A loop tryptophan stands out among the aspartates, arginines and small residues that make up this site on the DUF7888 domain-containing protein from Bipolaris. The binder is an antibody Fv, with its heavy chain (HC) and light chain (LC) each numbered sequentially. None of these binders has been made or assayed; all structures and binding effects are computed.

Target sequence: MRFSIVFLAGTAALTNAAAVPHPPQGSNAVAILFPINNWNSARETFTQSTVDAMWARNPDRNRWVAAVCYNMKWDVANRGGISDVASVKLSMGALNTDYDCFYIGRHNSLWTRGDGGYINLAVVSDNRFCSFDGRTSDLDCR

Starting design: VH: EVQLQESGPSLVKPSQTLSLTCSVTGDSSNVPYWNWIRKFPGNKLEYMGYIHKNGWTDYSPSLKSRISITRDTSKNQHYLQLNSVTSEDTATYYCASPQRGLLSAFSYWGQGTTLTVSS VL: DIVMTQSHKFMSTSVGHRVSITCKASQDIGDYVAWYQQKPGQSPKLLIYWASERYTGVPDRFTGSGSGTDFTLTISNVQSEDLADYFCQQSYSYPRTFGGGTKLEIK

In silico complex, binder last:
């Protein structure tokens, strides 16, 4: 299954977010300005906003029980049980990183490197099916 | 490092239930899947199924009606039961597990236990 | 189930030579292939994961390649201790499935 990441940015704080979708046509969005004064804030805002948008637009909440964005090496127990992976580059000047964003289905597990800060990893999941281990930053879905 | 060791009988009669134990030692707290795999006399490997650290199971479709995998987390053991065995179930049985950072391969294997189904 | 096919059940070589063991998947599995070595009297040992990544402690002479449906384990500078069965395994989906194995003999 393919999906598009829709990330609505109405402020300078999100100008470095790169996504496939275009801004709304004809929008008179109010600019909310706050300084982007470090790379950490840009990455934390990107990961959390992106998985929240993915979860809100989840095409099948019975099939896709979690949404993930992660910029480090990862593995899953069942590769056929995740959505297509959207690869998104976030840039701030010379600094950049690539996030993989995808949905995870039931009966699967996600391994991460254990760096669970929102700089690297954001997860939204259905807690009826999934448990997130705060110590390891791994996800297990029944 | 995790170490696995299979134990159980070496001979079972047809129509009986095969029961094997996998004992786990070492740091197993982050091992997510406990698997059973068998090797037939013709050198073919067959994946049998798993029990997840949270208790969920999944079994190979060819065995699903006969297989049960259970665990005792206080003993660091998991168990294979295979009902209604025939001579076609004669094999070397392995328990195997991925490591936390590599779910797509079996990093840890027991030494194997050979079980013969014969009258 | 995804069928993994190793077309050669036996292969023979000499010390110092190069040998390539092939494995074909019945569908596109990306790079989700592992390779195992099983020496006589021993349990399987992981060599390669994700088609080409060498597991910890595996000598550089073992190289994995391929993606999609066609995969190869290459052993350069074969040593006498490389006498073993070699198995591919798909890790794309459950149930996991293995190739039929290739026995490497050293003459």
């Amino acid at each position: 299954m393919r999906f598009s990441i829709v990330f609505l940015a109405g402020t300078a704080a999100l100008t470095n977010a790169a996504a496939v979708p275009h801004p709304p046509q004809g929008s008179n969005a109010v600019a909310i300005l706050f300084p982007i004064n470090n790379w950490n804030s840009a990455r934390e805002t990107f990961t959390q906003s992106t998985v929240d948008a993915m979860w809100a637009r989840n095409p099948d909440r019975n099939r896709w029980v979690a949404a993930v964005c992660y910029n480090m090496k990862w593995d899953v127990a069942n590769r056929g049980g995740i959505s297509d992976v959207a690869s998104v580059k976030l840039s701030m000047g010379a600094l950049n990183t690539d996030y993989d964003c995808f949905y995870i289905g039931r009966h699967n597990s996600l391994w991460t490197r254990g760096d669970g800060g929102y700089i690297n990893l954001a997860v939204v999941s259905d807690n009826r099916f999934c448990s997130f281990d705060g110590r390891t930053s791994d996800l297990d879905c029944r | 490092e995790v170490q696995l060791q299979e134990s159980g009988p070496s001979l079972v009669k047809p129509s009986q239930t095969l029961s094997l134990t996998c004992s786990v030692t070492g740091d197993s707290s982050n091992v997510p899947y406990w698997n059973w795999i068998r090797k037939f006399p013709g050198n073919k490997l067959e994946y049998m199924g798993y029990i997840h650290k949270n208790g969920w199971t999944d079994y190979s479709p060819s065995l699903k009606s006969r297989i049960s995998i259970t665990r005792d987390t206080s003993k660091n053991q998991h168990y294979l039961q295979l009902n209604s065995v025939t001579s076609e179930d004669t094999a070397t049985y392995y328990c195997a597990s991925p490591q936390r950072g590599l779910l797509s391969a079996f990093s840890y294997w027991g030494q194997g236990t050979t079980l013969t189904v014969s009258s | 189930d995804i069928v993994m096919t190793q077309s050669h059940k036996f292969m023979s070589t000499s010390v110092g030579h190069r040998v390539s063991i092939t494995c074909k998947a019945s569908q596109d599995i990306g790079d989700y292939v592992a390779w195992y070595q099983q020496k006589p009297g021993q349990s399987p040992k992981l060599l390669i994961y994700w088609a080409s990544e060498r597991y910890t402690g595996v000598p550089d002479r073992f190289t994995g390649s391929g993606s999609g449906t066609d995969f190869t384990l290459t052993i350069s500078n074969v040593q006498s201790e490389d006498l073993a069965d070699y198995f591919c395994q798909q890790s794309y989906s459950y149930p996991r499935t293995f190739g039929g194995g290739t026995k490497l003999e050293i003459k």

## Design 1: LC W50L and Y94N

Together, LC W50L and Y94N score below the starting design. In CDR-L2, Trp50 rests against target Asp75, whereas the smaller leucine keeps no lasting contact. In CDR-L3, position 94 trades packing against target Ala77 for a hydrogen bond to Asn78. That bond apparently fails to repay the lost aromatic surface, though the two effects cannot be separated.

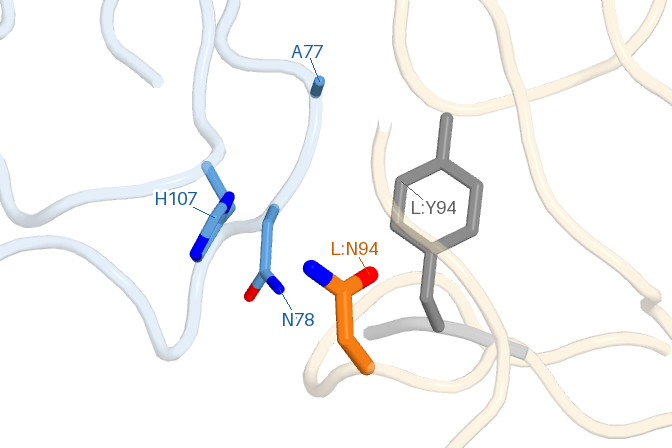
LC Y94N near target Ala77, Asn78 and His107, with the old side chain gray, the new one orange and target residues blue. Each close-up shows one of several predicted models, with close polar atoms joined by dashes; the description keeps to bonds found in a majority of the models.

## Design 2: HC L102M

HC L102M leaves predicted binding about the same and is not kept. Leucine and methionine both merely graze target Asp75 from CDR-H3, so the exchange probably has little to act on.

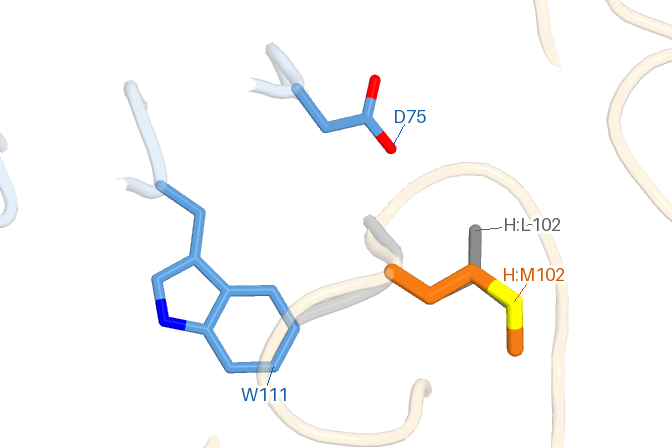
HC L102M beside target Asp75 and Trp111.

## Design 3: HC W56Y and LC Y32E

With HC W56Y and LC Y32E, the Fv is predicted to bind far more weakly than the starting design. Originally, Trp56 in CDR-H2 covers target Asp140, Cys141 and Arg142, while Tyr32 in CDR-L1 lies against target Arg79. The variant cannot be placed reliably. Lost aromatic surface or an added charge near the target's aspartates could be responsible.

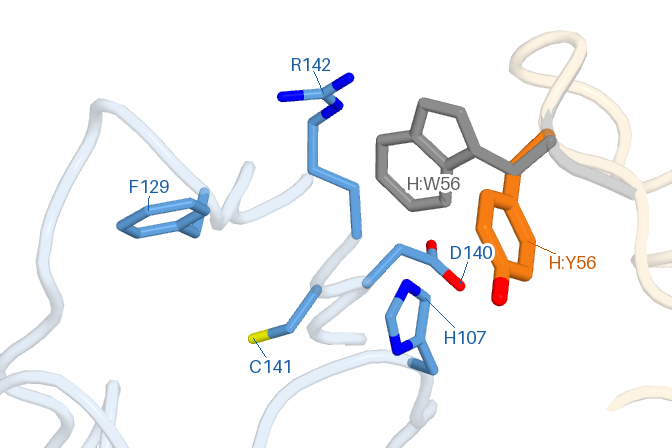
HC W56Y, overlaid on the earlier pose, with target His107, Phe129, Asp140, Cys141 and Arg142.

## Design 4: HC S104G

HC S104G is expected to hurt binding severely. Ser104 in CDR-H3 hydrogen-bonds to target Asp75 through both backbone and side chain, and the glycine variant has no dependable pose. Glycine removes a hydroxyl well suited to a carboxylate and may also loosen the loop.

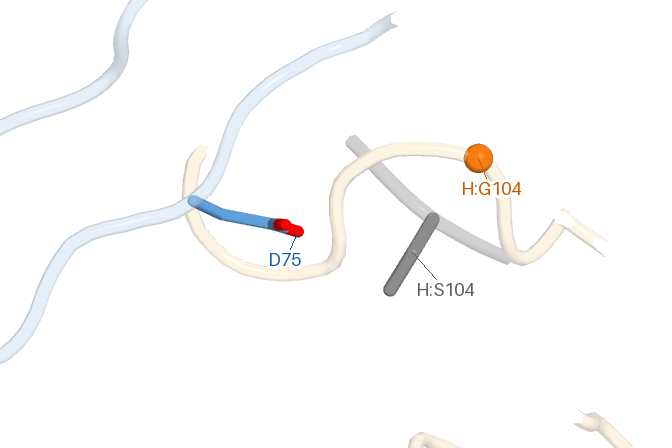
HC S104G, overlaid on the earlier pose, with target Asp75.

## Design 5: HC L103Y

HC L103Y scores below the starting design. Leu103 in CDR-H3 nestles among target Asp75, Val76, Ala77, Ser109 and Trp111. Tyrosine keeps the backbone hydrogen bond to Asp75 and most of the packing, but no longer presses against Asp75 itself. Although LC Trp50 gains contact with target Lys73, this spot seems to suit a compact aliphatic side chain better than a long, polar-tipped ring.

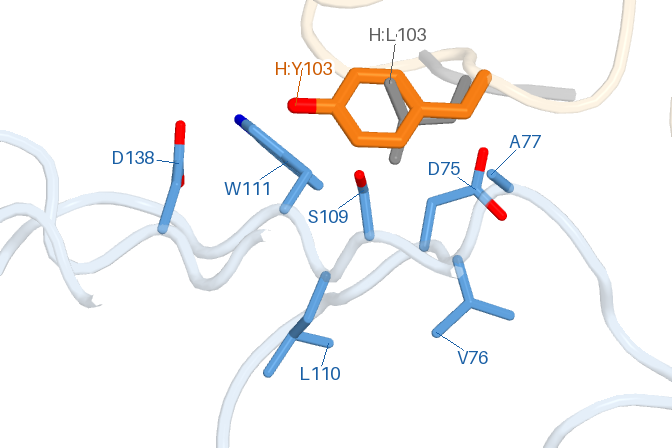
HC L103Y among target Asp75, Val76, Ala77, Ser109 and Trp111.

## Design 6: HC R100Y

Predicted binding is far weaker after HC R100Y. Arg100 in CDR-H3 lies against target Trp111, forms a salt bridge with Asp138 and hydrogen-bonds to the backbones of Thr112 and Thr136. The variant's placement is uncertain, plausibly because tyrosine can replace neither the charge nor the spread of hydrogen-bond donors.

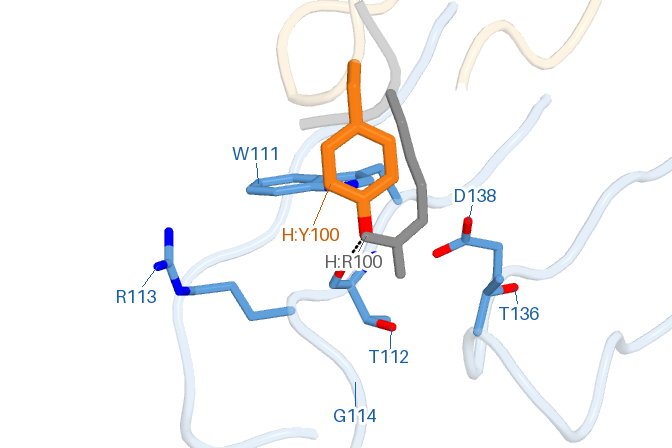
HC R100Y with target Trp111, Thr112, Thr136 and Asp138.

## Design 7: HC W56E and LC D31N

The pair HC W56E and LC D31N scores above the starting design and is carried forward. HC Glu56 leaves target Asp140 and Cys141, stays against Arg142, and meets His107 through packing and a hydrogen bond. LC Tyr94 adds a backbone hydrogen bond to target Asn78.

A carboxylate is a reasonable partner for histidine and arginine, but the gain cannot be assigned to it. LC position 31, in CDR-L1, has no persistent contact before or after, yet removing its charge could matter indirectly.

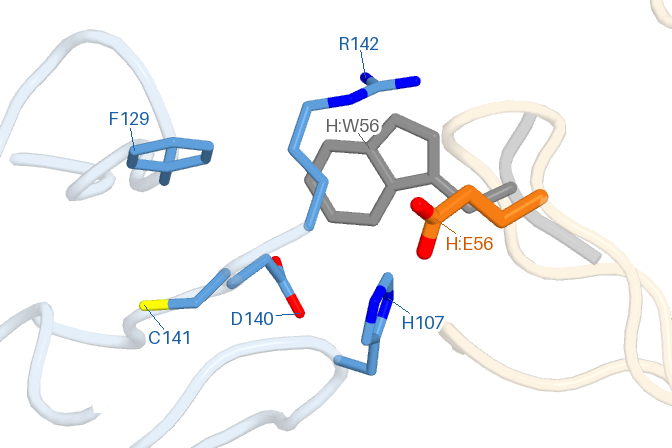
HC W56E with target His107, Phe129, Asp140, Cys141 and Arg142.

## Design 8: HC G101E

Adding HC G101E is expected to help, and this becomes the best design so far. Gly101 in CDR-H3 only brushes target Trp111, whereas glutamate settles against it, perhaps using its methylene groups to cover the ring. Elsewhere, HC Arg100 gains packing with target Asp138, HC Leu103 reaches target Leu110, and LC Trp50 hydrogen-bonds to target Asp75. These gains appear to outweigh the loss of Arg100's bond to the target Thr136 backbone.

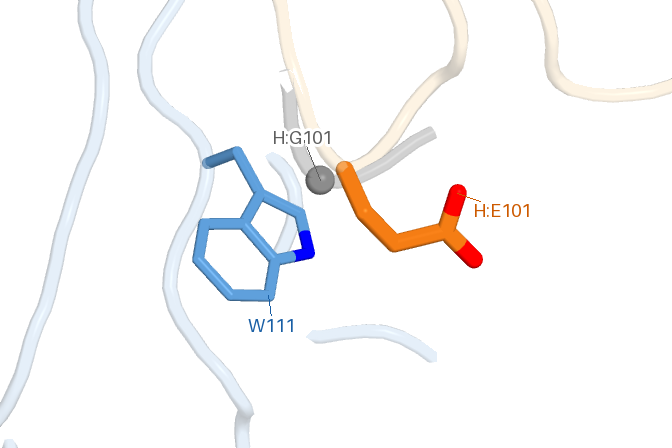
HC G101E beside target Trp111.

## Design 9: HC N54L

HC N54L scores far below design 8. Asn54 in CDR-H2 hydrogen-bonds through its backbone to target Arg142, and the variant yields no trustworthy pose. Leucine has the same backbone atoms, so that contact alone does not explain the drop. Asparagine may support a turn that leucine adopts poorly.

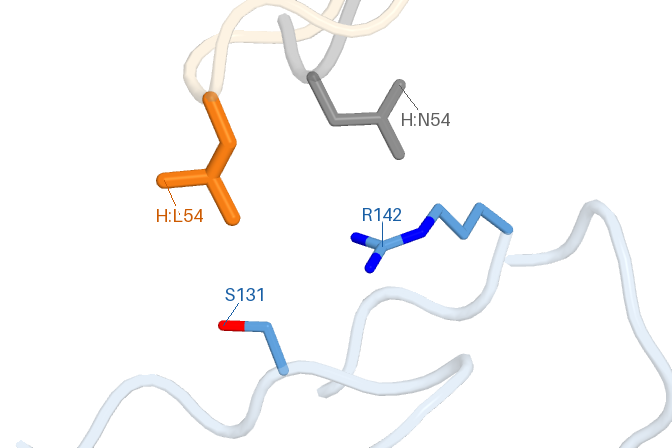
HC N54L with target Ser131 and Arg142.

## Design 10: HC E56D and E101N

Combining HC E56D and E101N scores about level with design 8, and neither is kept. HC Asp56 preserves the contacts with target His107 and Arg142, and HC Asn101 still leans on target Trp111, although LC Trp50 loses its hydrogen bond to target Asp75. This suggests that contact with the ring matters more at HC 101 than negative charge does.

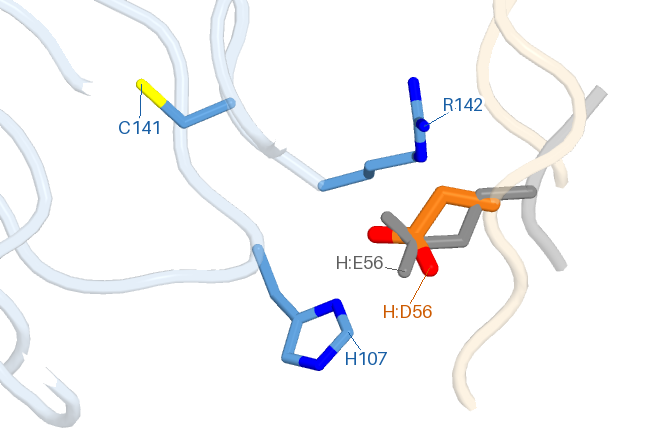
HC E56D with target His107, Cys141 and Arg142.

## Design 11: HC E56W and LC G30L

The design carrying HC E56W and LC G30L is predicted to bind more weakly than design 8. The restored tryptophan gives up target His107 and lies against Phe129, Cys130, Ser131 and Arg142, a shift from its original seat. Leu30 in CDR-L1 reaches target Arg79, while LC Trp50 loses its hydrogen bond to target Asp75. The new packing may come at the price of a displaced interface.

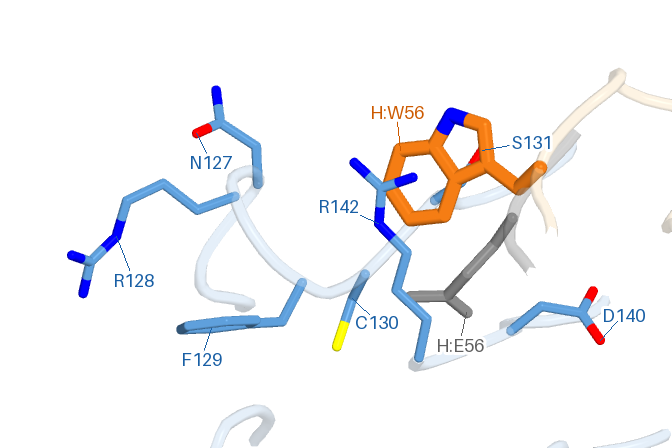
HC E56W, with the old binder overlaid on the new pose, near target Phe129, Cys130, Ser131 and Arg142.

## Design 12: HC V31I and E56W

HC V31I with E56W is predicted to bind more tightly than design 8 and becomes the best design so far. HC Trp56 again gives up target His107, but now returns to Asp140, Cys141 and Arg142. Neither valine nor isoleucine at CDR-H1 position 31 holds a contact with the target, so any contribution is probably indirect. Since E56W also appears in design 11, the accompanying substitution evidently matters.

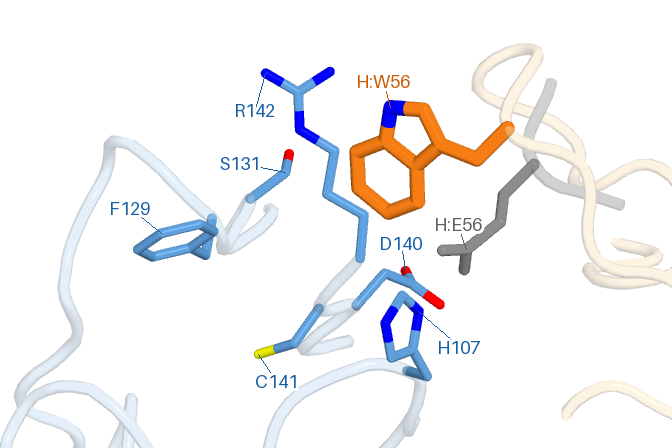
HC E56W with target His107, Asp140, Cys141 and Arg142.

## Design 13: LC Y49F and Y92W

Relative to design 12, LC Y49F and Y92W are expected to hurt. Framework position 49 loses a faint contact with target Lys73. In CDR-L3, Trp92 reproduces tyrosine's packing against target Arg79 and Gly80 and its backbone hydrogen bond to Gly80. Such similar contacts leave the decline largely unexplained.

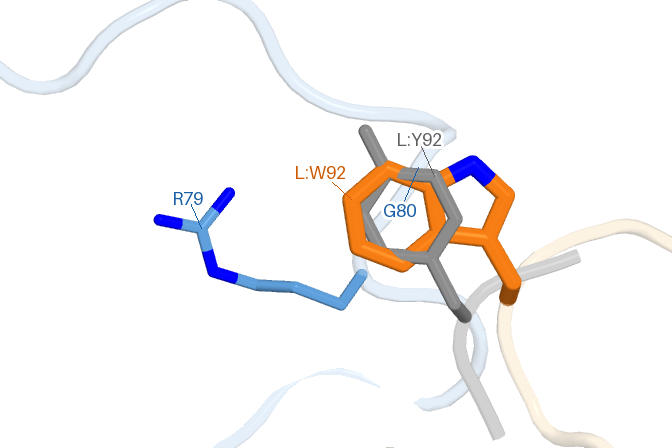
LC Y92W beside target Arg79 and Gly80.

## Design 14: LC R96L

LC R96L scores far below the best design so far. Arg96 in CDR-L3 donates a hydrogen bond to the target Ala77 backbone, which a leucine side chain cannot do, and Leu96 only skims Asn78. HC Tyr33 also loses its hold on target Ala77 and Ser109, while HC Trp56 picks up target Phe129, Cys130 and Ser131. The arginine may therefore help position both chains.

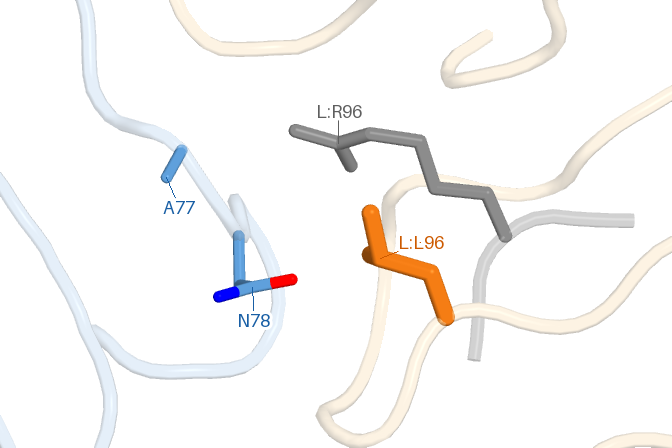
LC R96L with target Ala77 and Asn78.

## Design 15: HC W34F and LC G30L

With HC W34F and LC G30L, predicted binding falls far below that of design 12. CDR-H1 position 34 has no sustained target contact either way, and LC Leu30 adds only a glancing touch on target Arg79. As in design 14, HC Tyr33 loses target Ala77 and Ser109, and HC Trp56 gains target Phe129, Cys130 and Ser131. A smaller residue at HC 34 may undermine neighbouring Tyr33, but G30L also accompanies a shift in design 11, so either could contribute.

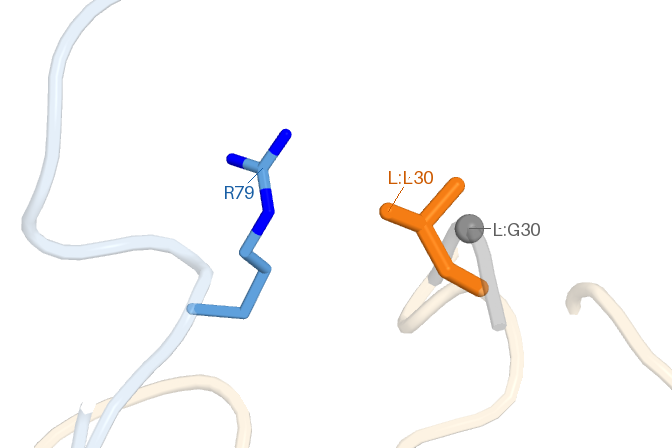
LC G30L beside target Arg79.

## The final design and what the site favors

Design 12 is the best overall and is predicted to bind far more tightly than the start, with a confidently modelled interface. It carries HC V31I, HC G101E and LC D31N, with HC 56 back at tryptophan.

Final design: VH: EVQLQESGPSLVKPSQTLSLTCSVTGDSSNIPYWNWIRKFPGNKLEYMGYIHKNGWTDYSPSLKSRISITRDTSKNQHYLQLNSVTSEDTATYYCASPQRELLSAFSYWGQGTTLTVSS VL: DIVMTQSHKFMSTSVGHRVSITCKASQDIGNYVAWYQQKPGQSPKLLIYWASERYTGVPDRFTGSGSGTDFTLTISNVQSEDLADYFCQQSYSYPRTFGGGTKLEIK

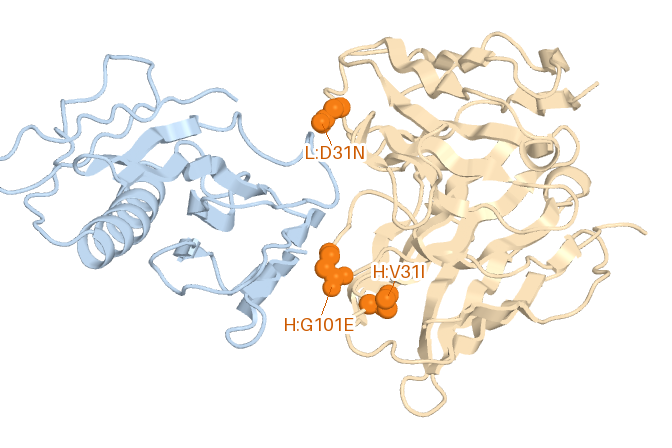
The final complex, with the target pale blue, the binder pale orange and side chains that differ from the start as orange spheres.

The predictions favor an interface built around CDR-H3. They call for arginine at HC 100 to pair with target Asp138, a compact hydrophobic leucine at HC 103 among target Val76, Ala77 and Trp111, and a serine hydroxyl at HC 104 for target Asp75. HC 101 benefits from a side chain that reaches target Trp111, apparently with or without a charge.

Around this core, the favored arrangement keeps LC Arg96 bonded to the target Ala77 backbone, HC Tyr33 on target Ala77 and Ser109, and HC His52 and Lys53 at target Asp140. The aromatic LC Tyr32, Trp50 and Tyr92 cover the target loop from Lys73 to Gly80, though each is varied only in a pair. HC 56 accepts tryptophan or an acidic residue depending on context, and HC 102 tolerates methionine.

The predictions disfavor removing the polar groups at HC 100, HC 104 or LC 96, enlarging HC 103 to tyrosine, and placing leucine at HC 54. Both designs containing LC G30L also fare poorly, as does every design in which HC Trp56 moves onto target Phe129, Cys130 and Ser131.